# Substitutions in a minibinder against a bacterial PD(D/E)XK endonuclease domain-containing protein

Target sequence: MGVHFTKDKGDLGVAKVHADLAGKGFTVLFPVTEHAPFDLVAYARGEFHRLQVKYRSARAGAVKVHFRSTWADRHGTHTTPMDKDVVDFVSVYCPETDRCYYVRPGAHGTSVTLRIAPSRNGQQAGVLFADSFRDLPSQPMGDG

Starting binder, 81 residues: QKLSPRQMSELELFMMALIETGMSPEEMVKKHPKFADSIYENVTDENFEEFLKDYPEKEREKVRKLWEEFKRAYREWKRAQ

A model of the two together, with the target as the first chain:
Amino acid sequence: MGVHFTKDKGDLGVAKVHADLAGKGFTVLFPVTEHAPFDLVAYARGEFHRLQVKYRSARAGAVKVHFRSTWADRHGTHTTPMDKDVVDFVSVYCPETDRCYYVRPGAHGTSVTLRIAPSRNGQQAGVLFADSFRDLPSQPMGDG
Amino acid sequence: QKLSPRQMSELELFMMALIETGMSPEEMVKKHPKFADSIYENVTDENFEEFLKDYPEKEREKVRKLWEEFKRAYREWKRAQ
């Protein structure tokens, strides 16, 4: 298998999330098809979680995650909102922290910003800190 | 008769669970009855065969046998309720 630089970042993200979840006691399952709408599944205590994996560098002390799927064809670039009915969590590997973060796409609108360093202005109201998202919960939120 | 994106995602997950965790179809139906209901009610043999085309050819018969075993296990379980 040849190594492709862009593919290597995606593969690294998946490998980092796999290792993180396995170390936390999850069984990790991988799609057997290339067209699955998620990258992997975490299973523990009778619960399956479908995960999309993102590789996101930090900028200005934060990691920003957009909840969308993007593809390109001969008509240009296409973007759709990530469907919470096909993915349960977005998992994010940040190379600067070497940590994985787990967010529900339905809980945060179209994107979320996770702070990994204090803001320069000291502002903390409404701030979501990345360290609060380090664990994949073992219980799903209710369907309500 | 095409599966929606949600239904396709659920079917993919369901089959991954059967293939990769070692749960028998009987065990899956007992442990995840609402999941089994959704799959049984929404997936026909026709759209399952279309889904199956995404699997490597050498694996398709094994996956088809699991689908048939699931349908049998589900009917038995529902009858016993």

The target site combines a hydrophobic patch (Leu29, Phe30, Pro31, Phe38, Val41, Phe48) with polar neighbors, including Thr33, Arg50 and Asp85. The binder lays helix 1 across it, with further contacts from its loops and helix 4. All structures and binding effects here are computed predictions, not experimental measurements.

Each mutant is built from, and compared with, the best design so far. Substituted residues always belong to the binder.

## Ser9, Glu10 and Leu13 to Trp

What do three tryptophans do in helix 1?

Result: Predicted binding is greatly reduced, and no reliable pose emerges. Ser9 had hydrogen-bonded to target Arg50 and the Val86 backbone, Glu10 grazed Arg50, and Leu13 lay against Val41, Phe48 and Arg50. The large rings probably overcrowd this surface.

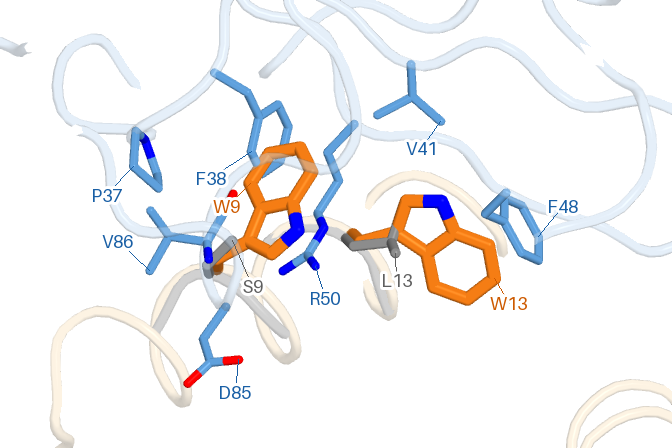
Ser9 and Leu13 to Trp, overlaid on the earlier pose, with old side chains gray, new ones orange and target residues, including Phe48 and Arg50, blue. These views use one predicted model apiece and draw its polar contacts as dashes; the discussion ignores those that don't recur across predictions.

## Arg6 to Glu, Glu12 to Asp, Pro56 to Asp

How does a more acidic binder fare?

Result: It ranks far worse, with no dependable pose. Binder Arg6 had touched target Asp85, which a glutamate might repel. Asp12 may be too short to keep Glu12's hydrogen bond to target Thr33. Pro56 had only brushed target Val32.

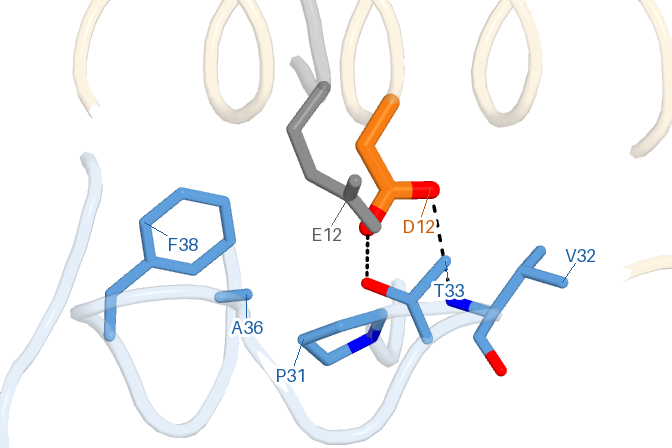
Glu12 to Asp, with target Thr33, Ala36 and Phe38.

## His32 to Gln, Asp54 to Ser

What follows from these polar exchanges in a loop and helix 4?

Result: The modelled interface improves, and both are carried forward. His32 rested against target Gly46 and Phe48, whereas Gln32 hydrogen-bonds to the Gly46 backbone, plausibly a good use of its flexible amide. Ser54 keeps the contact with target Thr33 but loses His35. Neither substitution can take sole credit.

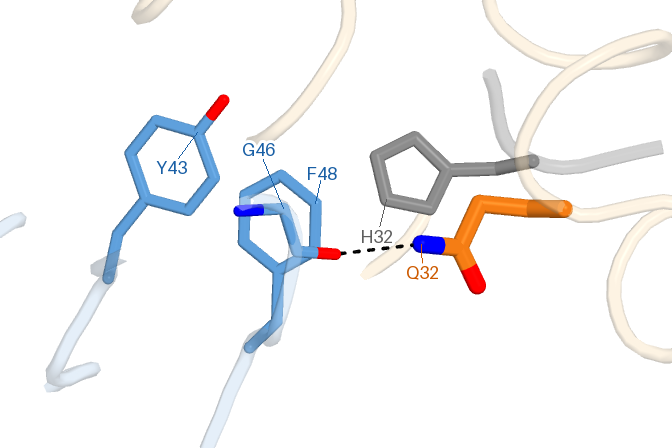
His32 to Gln, with target Tyr43, Gly46 and Phe48.

## Glu12 to Leu, Ala17 to Phe

How does a more hydrophobic helix 1 compare?

Result: The pair is computed to be unfavorable. Leu12 still touches target Thr33, Ala36 and Phe38 but cannot hydrogen-bond to Thr33, a loss that may matter. Phe17 meets only target Phe48, as alanine did. A new backbone hydrogen bond from binder Ser54 to target Glu34 does not compensate.

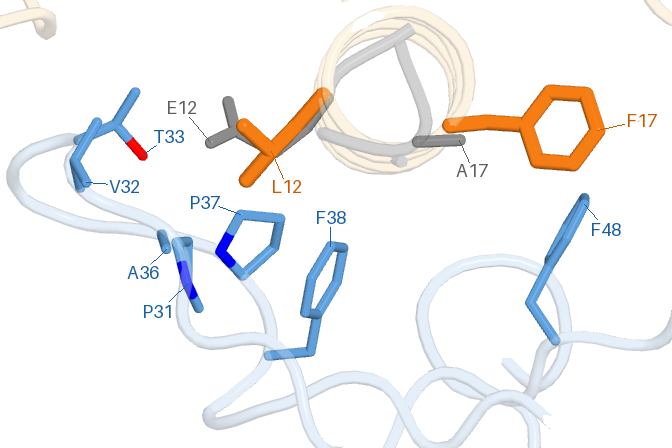
Glu12 to Leu and Ala17 to Phe, with target Thr33, Phe38 and Phe48.

## Pro5 to Glu, Ser9 to Ala, Glu20 to Gln

What happens with these changes along helix 1?

Result: Predicted binding is improved, and all three are kept. Gln20 stays against target Leu29 and restores a hydrogen bond to the Phe30 backbone that Glu20 made in the starting design. A neutral amide may suit this hydrophobic edge better than a charge.

Ala9 trades serine's hydrogen bonds for contact with target Pro37, while Glu5 loses proline's faint touch on Val86. Binder Phe35 also reaches target Phe48, although binder Glu12 leaves Ala36 and Phe38.

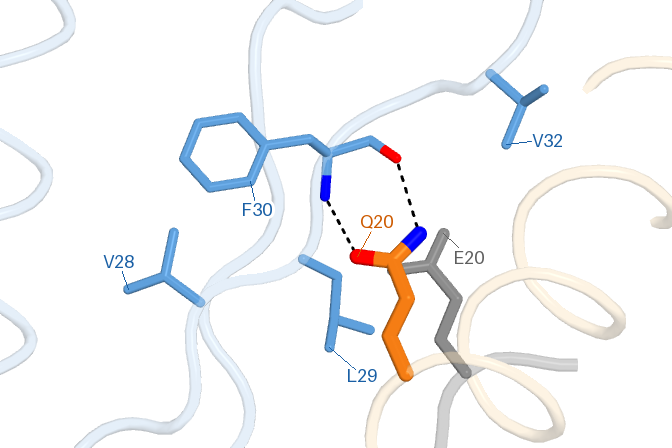
Glu20 to Gln, with target Leu29 and Phe30.

## Arg6 to Glu, Pro56 to Val

What does this charge reversal do alongside a loop substitution?

Result: The mutant ranks far worse and has no trustworthy pose. In the best design so far, Arg6 forms salt bridges with target Asp83 and Asp85, so repulsion is a likely cause. Replacing Pro56, which skims target Val32, could also loosen the binder's loop.

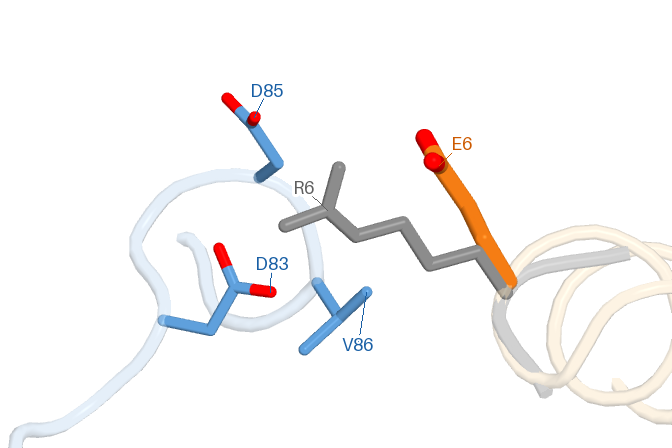
Arg6 to Glu, overlaid on the earlier pose, with target Asp83 and Asp85.

## Leu13 to Met, Gln20 to Glu, Gln32 to Leu

What is the effect of replacing a leucine and two amides?

Result: The modelled interface deteriorates sharply, leaving the pose uncertain. Gln20 and Gln32 had hydrogen-bonded to the backbones of target Phe30 and Gly46, and leucine cannot make such a bond. Flexible Met13 may also fit target Val41 and Phe48 less well. Earlier designs accommodated Glu20, so it is an unlikely sole cause.

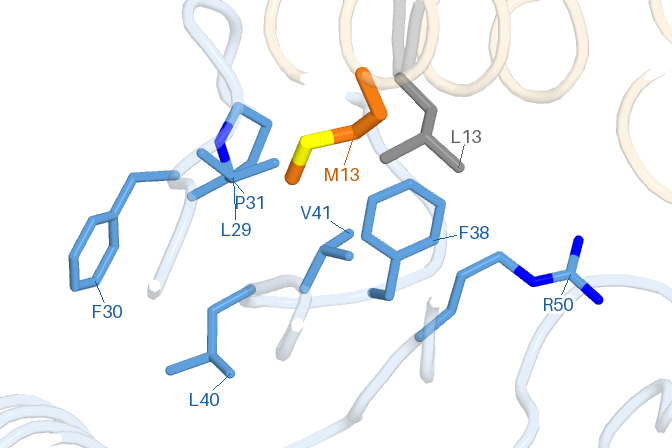
Leu13 to Met, with target Phe38, Val41 and Arg50.

## Leu13 to Ala, Met16 to Phe

What happens when bulk shifts along helix 1?

Result: Predicted binding falls steeply, and the binder cannot be placed reliably. Met16 had nestled among target Leu29, Phe30, Pro31, Phe38 and Val41. A rigid ring may not follow that contour, while Ala13 probably leaves a gap beside target Phe48.

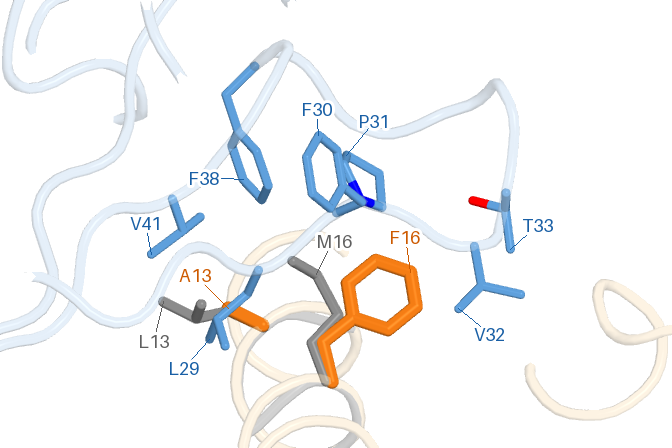
Leu13 to Ala and Met16 to Phe, overlaid on the earlier pose, with target Leu29, Phe38 and Val41.

## Arg6 to Lys, Ile19 to Glu, Tyr40 to Ala

How do these substitutions in helices 1 and 3 fare?

Result: The mutant ranks better and becomes the best design so far. Lys6 keeps a positive charge against target Asp85 and Val86, though without arginine's salt bridges. Glu19 brushes target Val32, where isoleucine had no lasting contact, and position 40 stays off the interface. Binder Ser54 loses target Thr33. These contacts do not explain the gain.

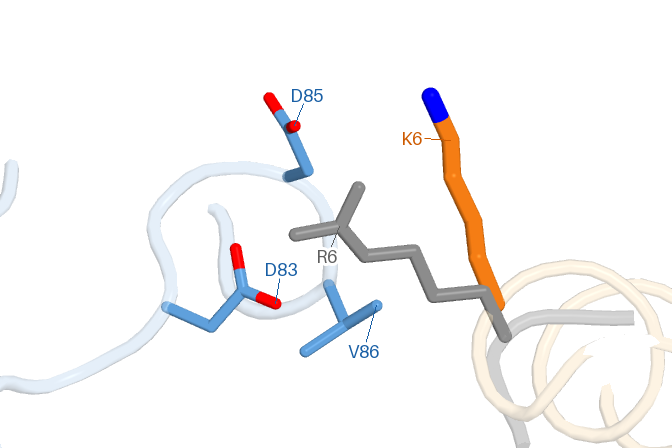
Arg6 to Lys, with target Asp83, Asp85 and Val86.

## Leu13 to Phe, Gln32 to Ile, Glu59 to Asp

What does an aromatic residue at position 13 do in this combination?

Result: Predicted binding is essentially unchanged, and the mutant is not adopted. Phe13 keeps leucine's partners and adds target Phe38. Ile32 still touches target Phe48 but loses the Gly46 hydrogen bond, and Asp59 gives up a marginal contact with target Val32. Binder Lys6 gains a salt bridge to target Asp85. Gains and losses may cancel.

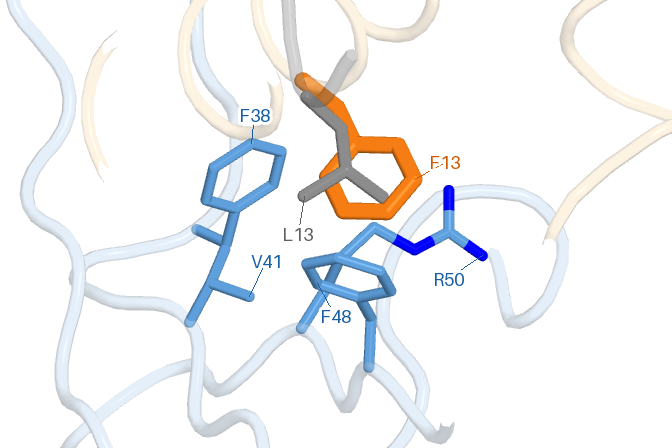
Leu13 to Phe, with target Phe38, Val41, Phe48 and Arg50.

## Ala17 to Ile, Leu18 to Phe

How do larger side chains fare at these neighboring positions?

Result: The modelled interface deteriorates. Ile17 touches only target Phe48, like alanine, and position 18 remains out of contact. Binder Glu5 and Met8 gain contacts, but binder Leu13 loses target Arg50, and binder Thr21 and Met23 lose target Tyr43. The extra bulk may tilt the helix.

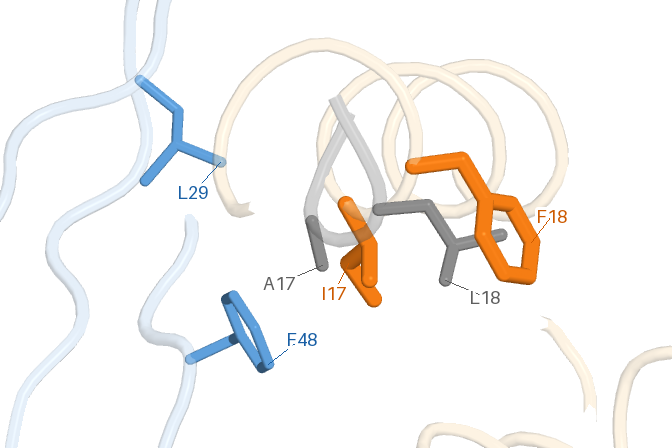
Ala17 to Ile and Leu18 to Phe, with target Leu29 and Phe48.

## Lys6 to Arg, Gln20 to Ala

What follows when arginine returns and position 20 shrinks?

Result: The pair is computed to be strongly unfavorable, with no convincing pose. Arginine sat beside target Asp85 in earlier designs, so suspicion falls mainly on Ala20. It cannot make glutamine's hydrogen bond to target Phe30 and probably covers less of Leu29.

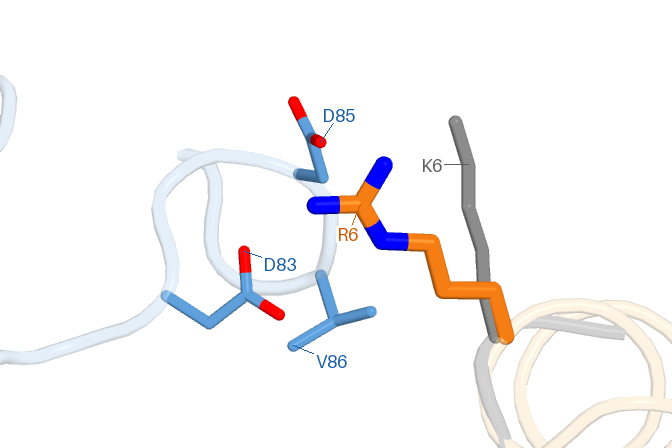
Lys6 to Arg, overlaid on the earlier pose, with target Asp83, Asp85 and Val86.

## Glu10 to Asp, Lys30 to Arg

What do two charge-preserving substitutions do?

Result: Predicted binding is improved, and both are carried forward. Asp10 lightly touches the oppositely charged target Arg50, where Glu10 had no persistent contact. Position 30, in helix 2, remains off the interface, and binder Ser54 regains target Thr33. Such small shifts leave the cause uncertain.

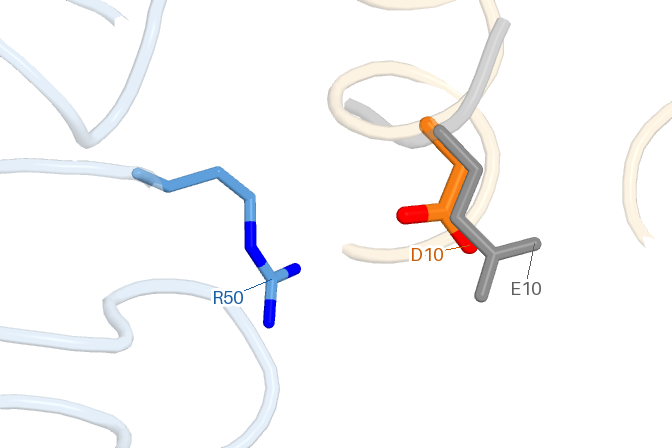
Glu10 to Asp, with target Arg50.

## Glu12 to Phe, Ala17 to Arg, Met28 to Gln

How does exchanging polar and nonpolar side chains play out?

Result: The mutant ranks far worse, and its pose is unresolved. Glu12 had hydrogen-bonded to target Thr33 and the Val32 and Thr33 backbone, which a phenyl ring cannot do. Ala17 and Met28 (helix 2) both lay against target Phe48, where polar replacements may fit poorly.

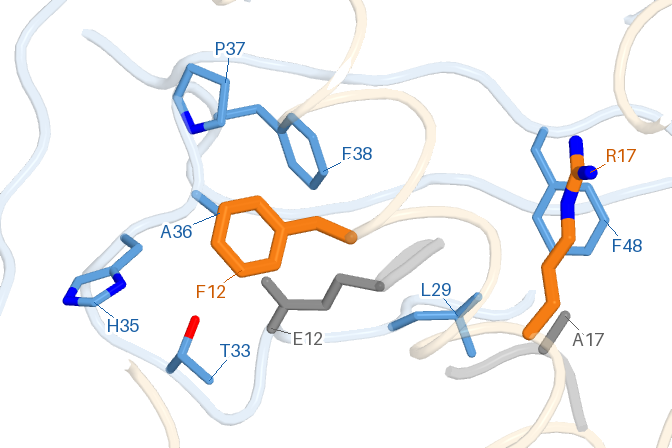
Glu12 to Phe and Ala17 to Arg, with target Thr33, Phe38 and Phe48.

## Gln32 to Phe, Phe35 to Glu, Pro56 to Ala

What happens when a ring moves from helix 3 to the preceding loop?

Result: Predicted binding is reduced. Phe32 touches target Gly46 and Phe48 without glutamine's hydrogen bond. Glu35 loses target Phe48, as does binder Met28, and Ala56 loses target Val32. Thinner cover over Phe48 is a plausible cost.

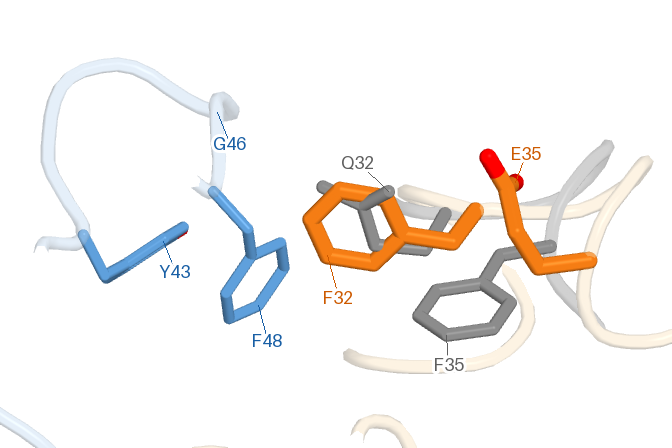
Gln32 to Phe and Phe35 to Glu, with target Gly46 and Phe48.

## Gln32 to Glu, Asp37 to Arg

How does the binder respond to these changes in charge?

Result: The modelled interface deteriorates greatly, although a pose persists. Glu32 still touches target Gly46 and Phe48, but hydrogen-bonds to Tyr43 instead of the Gly46 backbone. Its charge may be unwelcome near target Phe48 and Glu47. Position 37, in helix 3, makes no stable target contact either way, so the contacts hardly explain so large a drop.

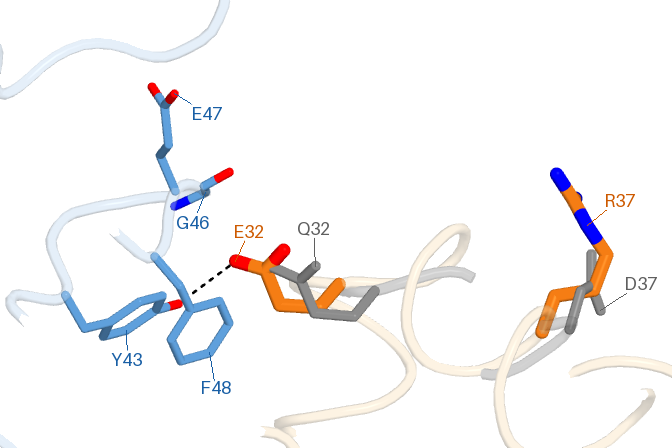
Gln32 to Glu and Asp37 to Arg, with target Tyr43, Gly46, Glu47 and Phe48.

## Asp10 to Gln, Glu12 to Tyr, Met16 to Trp

What do an amide and two aromatic residues do in helix 1?

Result: They are computed to be highly unfavorable, and no credible pose is found. Trp16 may overfill methionine's niche between target Leu29 and Phe38. Tyr12 probably cannot reproduce glutamate's hydrogen bonds to target Val32 and Thr33, and Gln10 removes a negative charge near target Arg50.

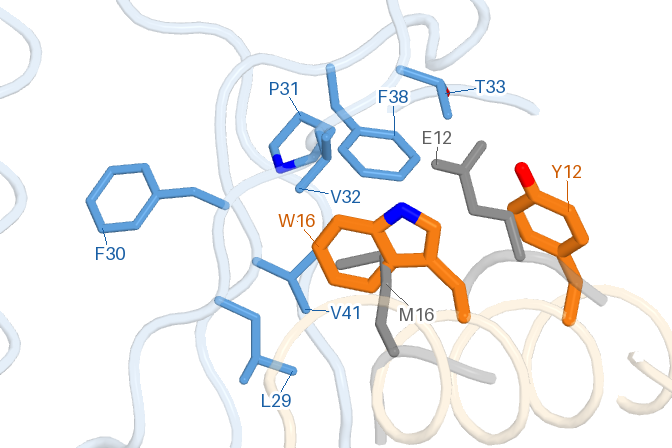
Glu12 to Tyr and Met16 to Trp, with target Leu29, Thr33 and Phe38.

## Ala9 to Glu, Asp10 to Asn, Thr21 to Glu

What comes of redistributing negative charge in and just after helix 1?

Result: Predicted binding is much reduced, with no settled pose. Ala9 had rested on target Pro37, and Thr21 on target Leu29. Long, charged glutamates probably suit neither nonpolar spot, while Asn10 removes the charge beside target Arg50.

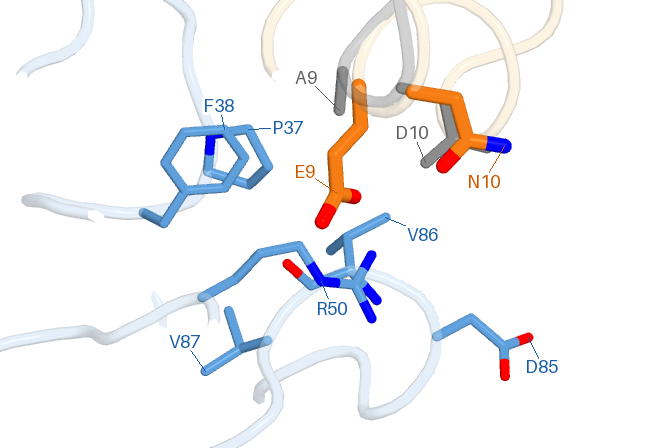
Ala9 to Glu and Asp10 to Asn, overlaid on the earlier pose, with target Pro37, Arg50 and Asp85.

## The overall best design

The mutant that introduced Asp10 and Arg30 is the overall best. It ranks far better than the start, and its interface is predicted with confidence. It also carries Glu5, Lys6, Ala9, Glu19, Gln20, Gln32, Ala40 and Ser54.

Final sequence: QKLSEKQMADLELFMMALEQTGMSPEEMVRKQPKFADSIAENVTDENFEEFLKSYPEKEREKVRKLWEEFKRAYREWKRAQ

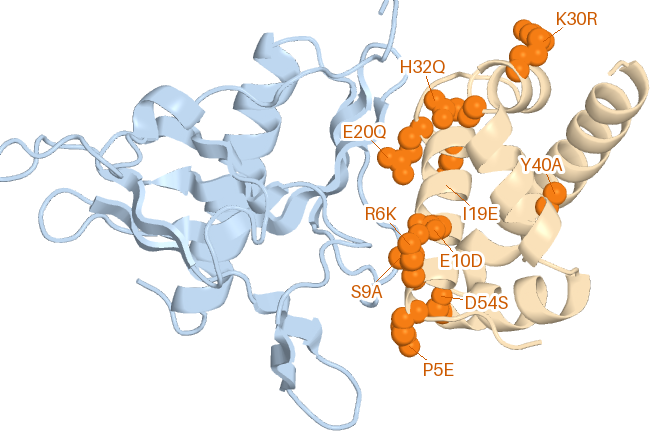
The final complex, with the target pale blue, the binder pale orange and side chains that differ from the start as orange spheres.

## What this target wants from a binder

Because substitutions came in groups, single-position preferences are inferences. The predictions favor a fitted hydrophobic center, with flexible Met16 in the niche around target Leu29 and Phe38, and Leu13 (or possibly Phe) against target Val41 and Phe48. Binder Ala17, Met28 and Phe35 add nonpolar cover over Phe48.

Around this center, they favor hydrogen-bonding side chains: Glu12 for target Val32 and Thr33, Gln20 for the Phe30 backbone and Gln32 for the Gly46 backbone. Position 6 suits a positive charge near target Asp85, and position 9 a small residue beside target Pro37. Binder Ser54, Tyr55 and Pro56 support the contact with target Val32 and Thr33.

The predictions argue against aromatic residues at binder positions 12 and 16, extra bulk at 9 and 17, alanine at 13 or 20, and glutamate at 6, 9, 21, 32 or 35.